# Fitting an antibody to a winged helix-turn-helix regulator

A surface that mixes charged and nonpolar side chains is an awkward one to bind: burying a charge costs hydration unless a partner is waiting, while nonpolar groups need a close fit. The target here, a winged helix-turn-helix transcriptional regulator from Cetobacterium, presented such a surface to an antibody Fv. Every structure and outcome below was predicted by computer, and none was measured.

Target sequence: MIEVRYPFEMTFKIFKRKWSVLIIWELNQKKMRLSELGRILEGCNEKVLIETLDSLIEYDIVKKRCNNGYPKYVEYSLTTLGKMIVPILKEADDFGKKYIENLVSDL

Starting design: VH: EVQLVESGGGLVQPGGSLRLSCAASGFTVSDYGIHWVRQAPGKGLEWVGAISTGSGIINYADSVKGRFTISADTSKNTAYLQMNSLRAEDTAVYYCARNGGDDTDDWLAYWGQGTLVTVSS VL: DIQMTQSPSSLSASVGDRVTITCRASQVVLFQLAWYQQKPGKAPKLLIYAAILLESGVPSRFSGSGSGTDFTLTISSLQPEDFATYYCQQSRSSTWTFGQGTKVEIK

The two are predicted to dock like this:
């Protein structure tokens, strides 16, 4: 049962973990292996990365794909729902750019 | 225009082998997933397996694992289904299909018209 | 493997009727479900993806609902061209599976 008063609270629950938004942003650029994500997300240790990916998988924002033979190959990508988040993040990024530009330009 | 054309179906004896081709046009096979789906006469759809050439991910249904091999030749823009150790229950129309917008999409937006494989003495 | 069970196996309905077809997964598949229409002698045609999204070019009388394990395809006003067999398909697992099909006959 979802325990939110306003629907946007569900969106923020999906983003709750520190690295969730950045993982979604980077996976929109391309699908990636765990090691690729770890290299891009400097400061995110492997345990935290896996826990954050697992959370996003439970929300159906990220999916994990693997072959069912050998050698093992595992990759992560956005689901259809995950791709629907990207325009929201782009608007947030655009706001951030304007905020930074105005802070810098005051000098 | 996106098109998929299967070929290579026919009559084969139990224990025999057959290779199906899925010639693609209107897109580059390395940018998408190519799936094989079969349908026995009068029966429902059964997913056989898939290749994502860009990732090298290949997956098979349990019913065909070890007997069937999916591959692709990007220079010919064609996917293949190599079927070995064929059994009577492998008799079906075989479709190839492509996922929707990119190789991470989980639905089959484009389908070929199918090729019949009959496994009979 | 995730088993997909459709109900009913077949139905007869009149033009203009509201038709519902259900699909139940043996495990949680969240929104990773699609619906297909197949007419005799033809390849399947995608109707619904991500459980709830209508494929381009598909009439708006078709809709999908549900998430998790229980899903419904609805045809709001059945038309003569909707005589077909309908299949659900899960993509949560690396091995995809289809439901057994529901045949819709126009009376």

Numbering is sequential along each chain. H: and L: mark the antibody's heavy and light chains, and target residues carry no prefix.

Initially, CDR-H3 faced Lys31, Lys63 and Lys83, CDR-H2 lay along Arg65 to Asn68, and the light chain covered Asp60, Thr80 and Leu81. Each mutant was built from the working design, the best so far, and replaced it only if predicted to be better.

## H:Thr104 to Ser and L:Leu30 to Ile

Relative to the starting design, these mutations lowered predicted affinity. In CDR-H3, serine kept threonine's backbone hydrogen bond to Lys63 but lost its contact with Ser77 and hydrogen bond to Lys83. L:Ile30 still rested against Asp60, making position 104 the likelier, though unproven, cause.

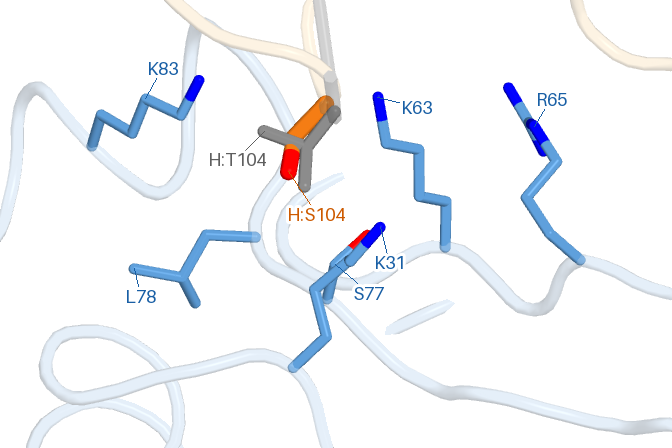
H:Thr104 to Ser near Lys63, Ser77 and Lys83, with the old side chain gray, the new one orange and target residues blue. Dashes in these pictures mark polar contacts in a single prediction; the description keeps to bonds found in a majority of the models.

## H:Asp103 to Glu and L:Phe31 to Leu

This mutant was predicted to perform on a par with the working design. The longer acid preserved the salt bridge to Lys31 and added packing there. In CDR-L1, leucine lost phenylalanine's Leu81 contact and backbone hydrogen bond to Asp60. The changes may have offset each other.

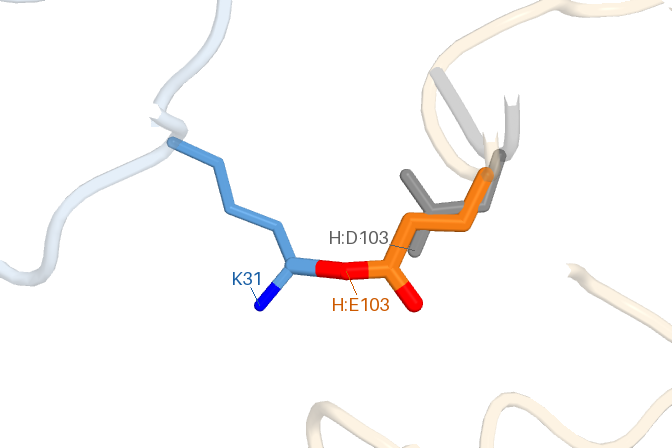
H:Asp103 to Glu beside Lys31.

## H:Thr104 to Glu and L:Gln32 to Lys

The mutant was predicted to bind far less strongly. Threonine had engaged Lys63, Ser77 and Lys83, and glutamine had hydrogen-bonded to Asp60. Although both new charges looked complementary, the complex could not be modeled reliably, leaving the cause unknown.

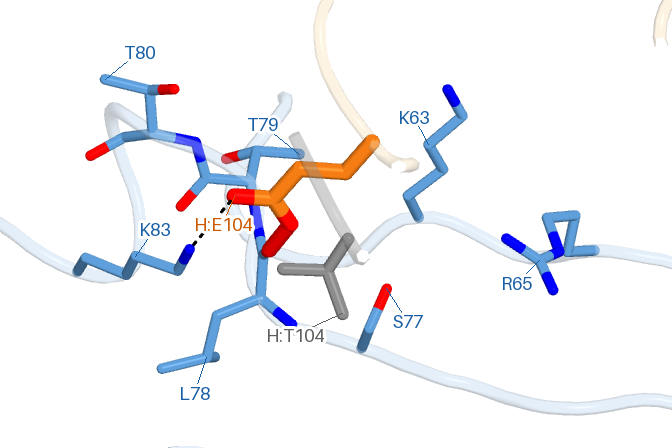
H:Thr104 to Glu near Lys63, Ser77 and Lys83.

## L:Phe31 to Val and L:Tyr49 to Arg

Modeling suggested that the binder lost affinity. Valine still reached Leu81, but the backbone hydrogen bond to Asp60 disappeared, as did the neighboring bond from L:Gln32. Arginine only grazed Thr80, which the framework tyrosine had covered. Losing either ring could have loosened the fit.

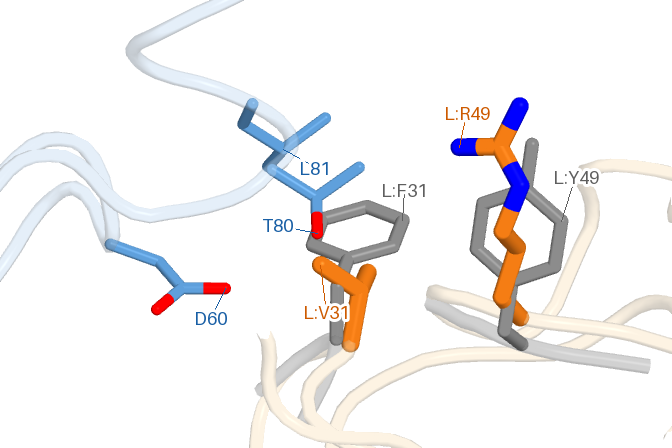
L:Phe31 to Val and L:Tyr49 to Arg around Asp60, Thr80 and Leu81.

## H:Ile57 to Val and L:Arg92 to Ser

These mutations sharply lowered predicted affinity. H:Ile57 had nestled among Arg65, Asn67, Tyr73 and Glu75, whereas L:Arg92 in CDR-L3 only brushed the target's Ile57 and Asp60. Shortening the well-packed isoleucine was a plausible cause, but no trustworthy pose emerged to support this.

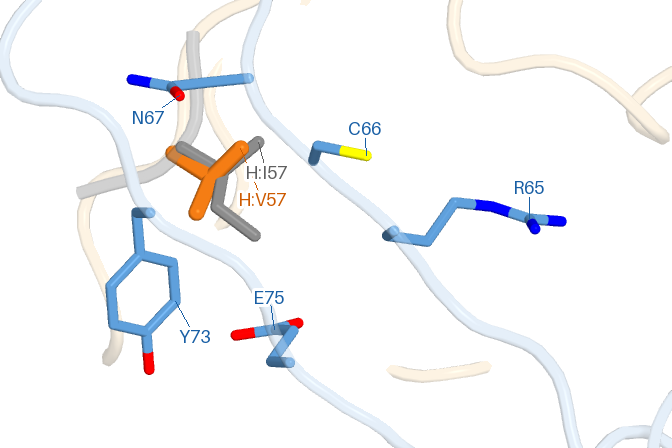
H:Ile57 to Val among Arg65, Asn67, Tyr73 and Glu75.

## L:Gln32 to Arg

The arginine form performed better in the prediction and became the working design. Glutamine's hydrogen bond to Asp60 became a salt bridge, and the longer side chain also lay against Lys63. Elsewhere, H:Ser55 and H:Asp103 gained interactions with Arg65, and L:Phe31 settled against Asp60. Pairing a guanidinium group with the carboxylate probably anchored the loop.

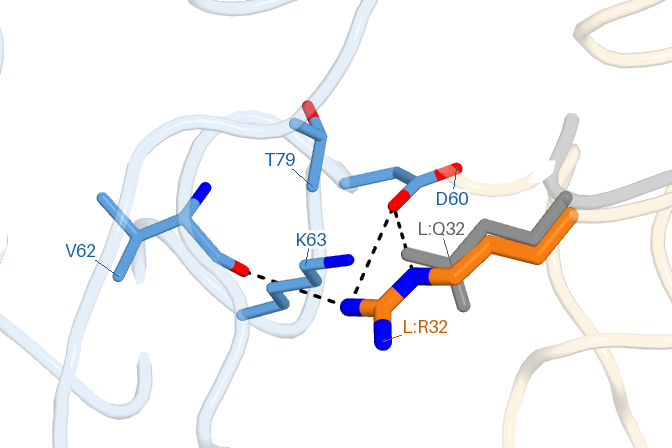
L:Gln32 to Arg beside Asp60 and Lys63.

## H:Ser52 to Thr and H:Asn59 to Tyr

This CDR-H2 mutant was expected to bind far less strongly. Position 52 stayed at the fringe of Arg65. Asparagine had touched Asn68 and hydrogen-bonded to its backbone, whereas tyrosine merely skimmed Cys66, and L:Phe31 lost its packing against Asp60. The target's loop may suit a compact amide better than a ring.

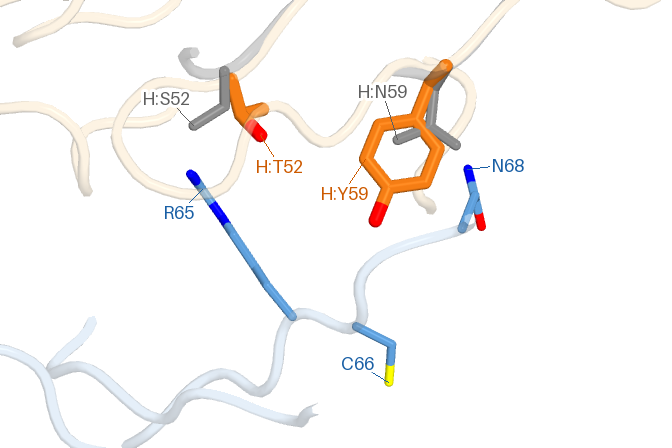
H:Ser52 to Thr and H:Asn59 to Tyr near Arg65, Cys66 and Asn68, with the old binder superimposed on the new pose.

## H:Ser55 to Arg

Modeling suggested a loss of affinity. Serine had hydrogen-bonded to Lys31, Arg65 and Glu75. Arginine formed a salt bridge with Glu75 and a backbone hydrogen bond to Tyr73, but brought positive charge close to Lys31 and Arg65. Repulsion probably outweighed those gains. Arg65 also switched partners, from H:Asp103 to H:Asp106.

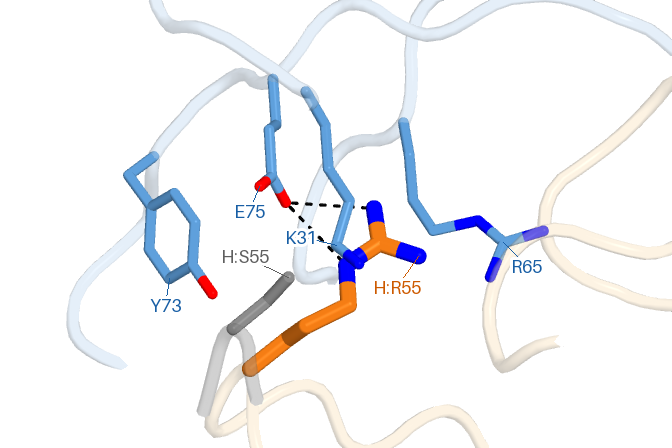
H:Ser55 to Arg among Lys31, Arg65, Tyr73 and Glu75.

## H:Thr104 to Asp and L:Ser94 to Glu

This pair raised predicted affinity and was carried forward. Aspartate kept the backbone bond to Lys63, hydrogen-bonded to Ser77 and exchanged the Lys83 bond for a salt bridge with Lys31, despite nearby Glu75. In CDR-L3, glutamate replaced a peripheral serine, pairing with Arg65 and bonding to the Cys66 backbone, while H:Ser55 and H:Asp103 lost interactions with Arg65. Both acids suited this basic patch, but their contributions were not separated.

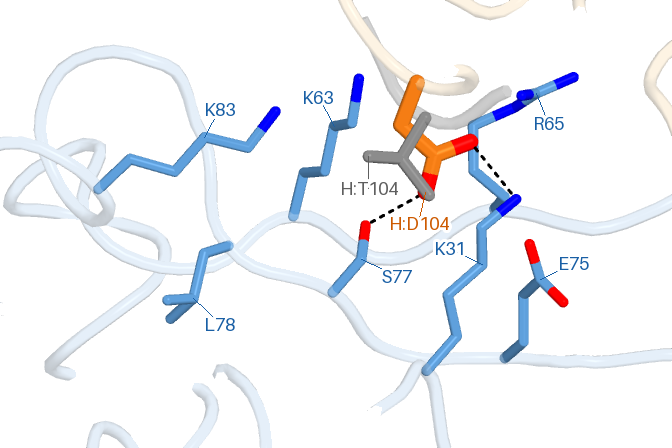
H:Thr104 to Asp near Lys31, Lys63, Glu75 and Ser77.

## H:Gly56 to Asp and L:Ile52 to Phe

This mutant was predicted to outperform the working design and replaced it. Neither original residue had made steady contact. Aspartate only grazed Asn67, but phenylalanine reached from CDR-L2 to Leu81. Covering that nonpolar side chain seemed the likelier benefit.

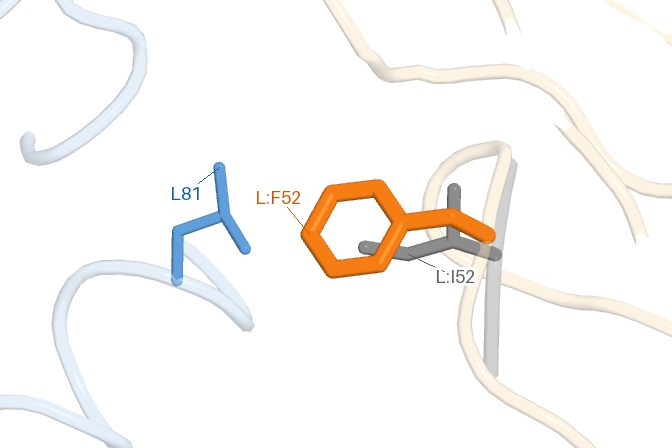
L:Ile52 to Phe beside Leu81.

## H:Asp56 to His

The histidine mutant was expected to bind about as strongly as the working design. The faint Asn67 contact vanished without a stable replacement, suggesting that the aspartate contributed little.

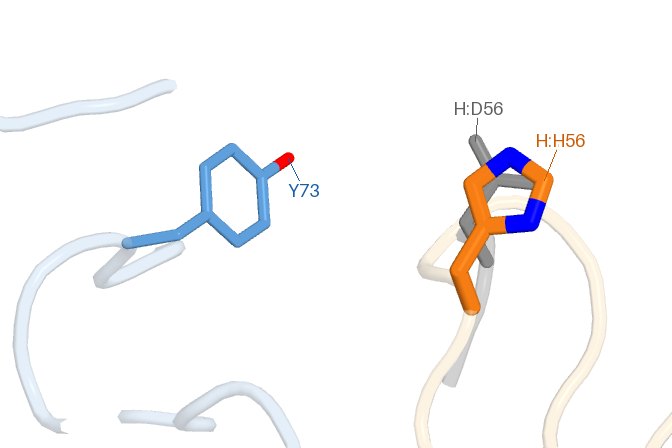
H:Asp56 to His near Tyr73.

## H:Ser55 to Tyr and H:Asp102 to Asn

Modeling suggested that the binder retained its affinity. Tyrosine gave up serine's bonds to Lys31 and Tyr73, while asparagine touched Lys83 without the former salt bridge. H:Asp103 also lost its bonds to Lys31 and Arg65. New contacts, from H:Thr53 to Lys31 and H:Asp56 to Tyr73, may have compensated, although H:Asp56 now approached Glu75's like charge.

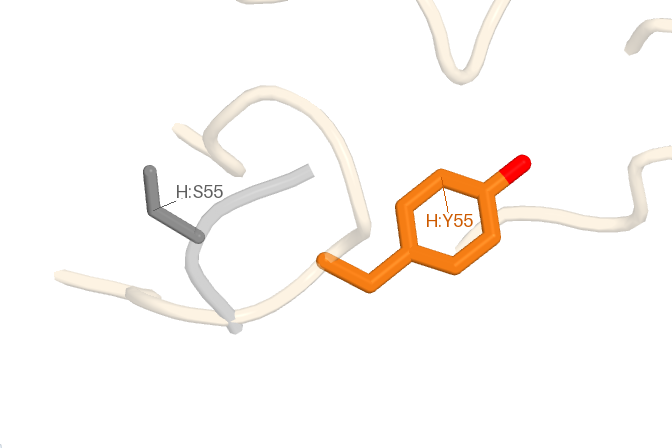
H:Ser55 to Tyr, with the old binder superimposed on the new pose and no target residue close enough to show.

## L:Phe31 to Leu

On its own, this mutation lowered predicted affinity. Leucine kept the backbone bond to Asp60 but lost the ring's packing against Asp60 and Leu81. L:Phe52 also left Leu81, and H:Ile57 left Asn67. The earlier tolerance of leucine may have depended on the accompanying H:Glu103, or on L:Phe52 not yet being there to support.

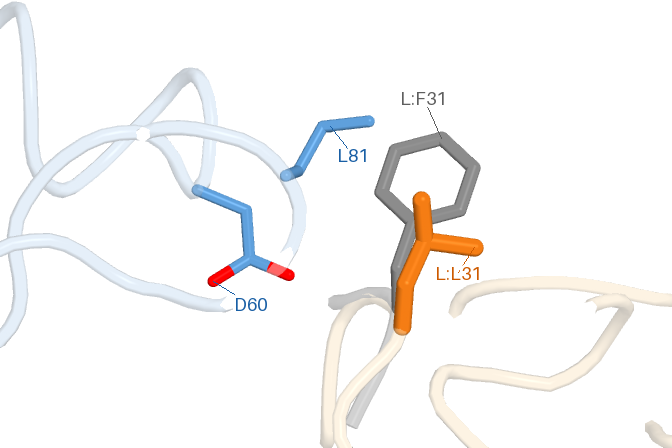
L:Phe31 to Leu beside Asp60 and Leu81.

## L:Phe52 to Tyr

The tyrosine form performed worse in the prediction. Firm contact with Leu81 dwindled to a light touch on Leu81 and Met84. H:Ile57 also lost Asn67, and H:Asp104 its bridge to Lys31. The added hydroxyl probably fitted poorly against these nonpolar helical residues.

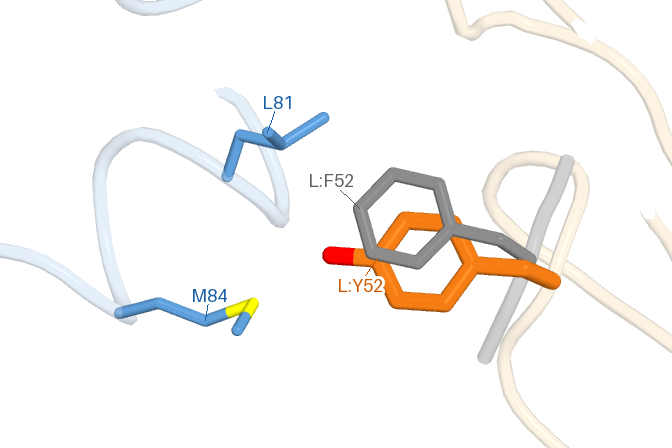
L:Phe52 to Tyr beside Leu81 and Met84.

## H:Asp104 to Ile and L:Arg32 to Tyr

The mutant was predicted to bind far less strongly. Isoleucine shifted to Thr79 and Thr80, abandoning Ser77, the Lys63 backbone bond and salt bridges to Lys31 and Arg65. Tyrosine reduced the Asp60 salt bridge to a hydrogen bond. H:Trp107 also lost Thr80, and new CDR-H2 contacts with Lys31 and Tyr73 evidently did not compensate. Either mutation could have been responsible.

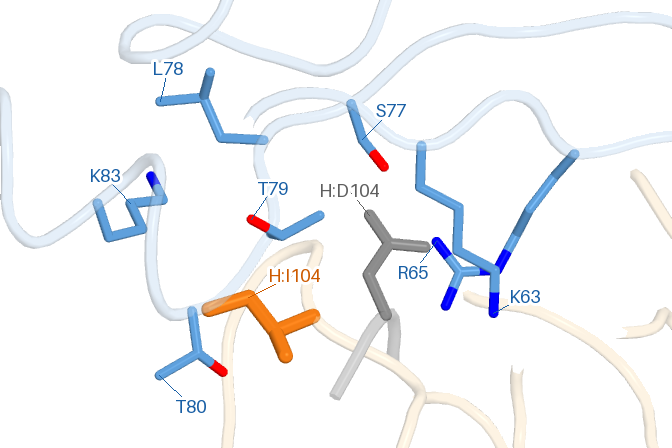
H:Asp104 to Ile near Lys63, Arg65, Thr79 and Thr80.

## H:Ser52 to Ile and H:Asp56 to Gln

Modeling suggested that affinity held steady. Isoleucine, like serine, scarcely reached Arg65, while glutamine traded the faint Asn67 contact for packing and a hydrogen bond with Tyr73. H:Asp104 swapped Lys31 for Lys83, and H:Trp107 left Thr80. Gains and losses apparently balanced.

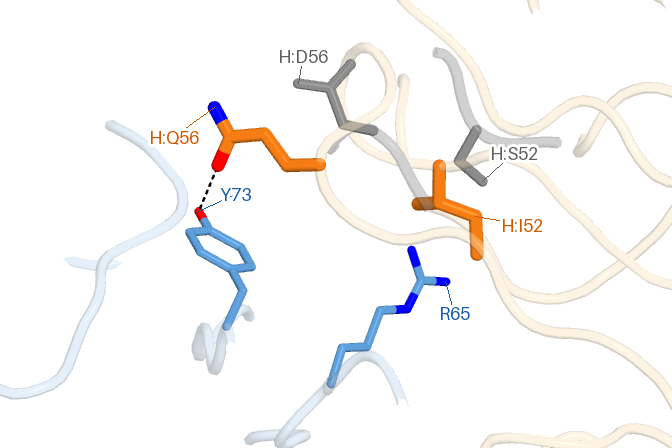
H:Ser52 to Ile and H:Asp56 to Gln near Arg65 and Tyr73.

## H:Asp56 to Leu and H:Asp104 to Tyr

These mutations kept predicted affinity at baseline. Leucine leaned against Tyr73. Tyrosine lost aspartate's salt bridges but preserved the Lys63 backbone bond and packing against Lys31, Lys63 and Ser77, also reaching Lys83. A charge at position 104 therefore appeared dispensable, at least alongside H:Leu56.

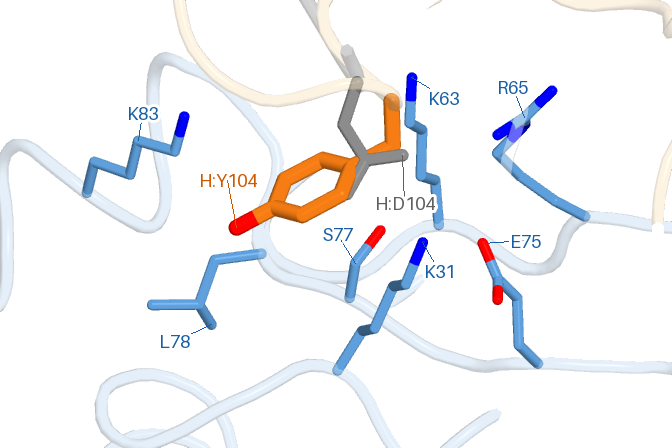
H:Asp104 to Tyr among Lys31, Lys63, Ser77 and Lys83.

## The final design

The best design arose from the mutant that introduced H:Asp56 and L:Phe52, and it also carried L:Arg32, H:Asp104 and L:Glu94. It was predicted to bind far better than the starting design, with moderate confidence in its interface.

Final design: VH: EVQLVESGGGLVQPGGSLRLSCAASGFTVSDYGIHWVRQAPGKGLEWVGAISTGSDIINYADSVKGRFTISADTSKNTAYLQMNSLRAEDTAVYYCARNGGDDDDDWLAYWGQGTLVTVSS VL: DIQMTQSPSSLSASVGDRVTITCRASQVVLFRLAWYQQKPGKAPKLLIYAAFLLESGVPSRFSGSGSGTDFTLTISSLQPEDFATYYCQQSRSETWTFGQGTKVEIK

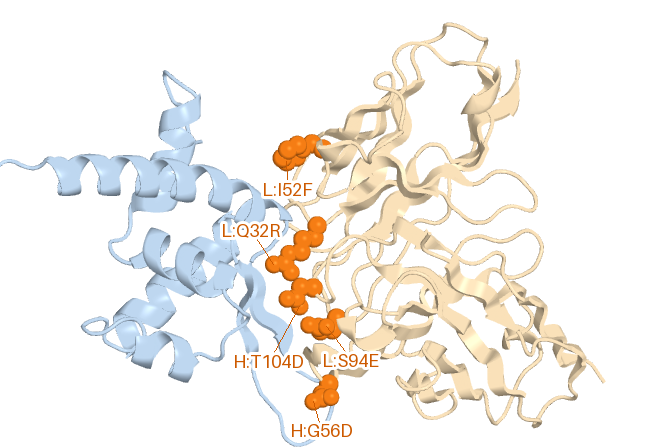
The final complex, with the target pale blue, the binder pale orange and side chains that differ from the start as orange spheres.

## What this target wants

The predictions favored charges matched to their surroundings: arginine at L:32 opposite Asp60, and acids in CDR-H3 and at L:94 facing Lys31, Lys63, Arg65 and Lys83. At H:104, threonine, aspartate and tyrosine all kept both the Ser77 contact and the Lys63 backbone bond, which may matter more than charge.

Around Leu81, the predictions favored phenylalanine at both L:31 and L:52. They also supported keeping L:Tyr49 against Thr80, and H:Ile57 and H:Asn59 along Arg65 to Asn68, although these were changed only in double mutants. H:56 tolerated varied side chains.

The changes to avoid, by these predictions, were a positive charge at H:55, a smaller aliphatic side chain at L:31 and a hydroxyl on the ring at L:52.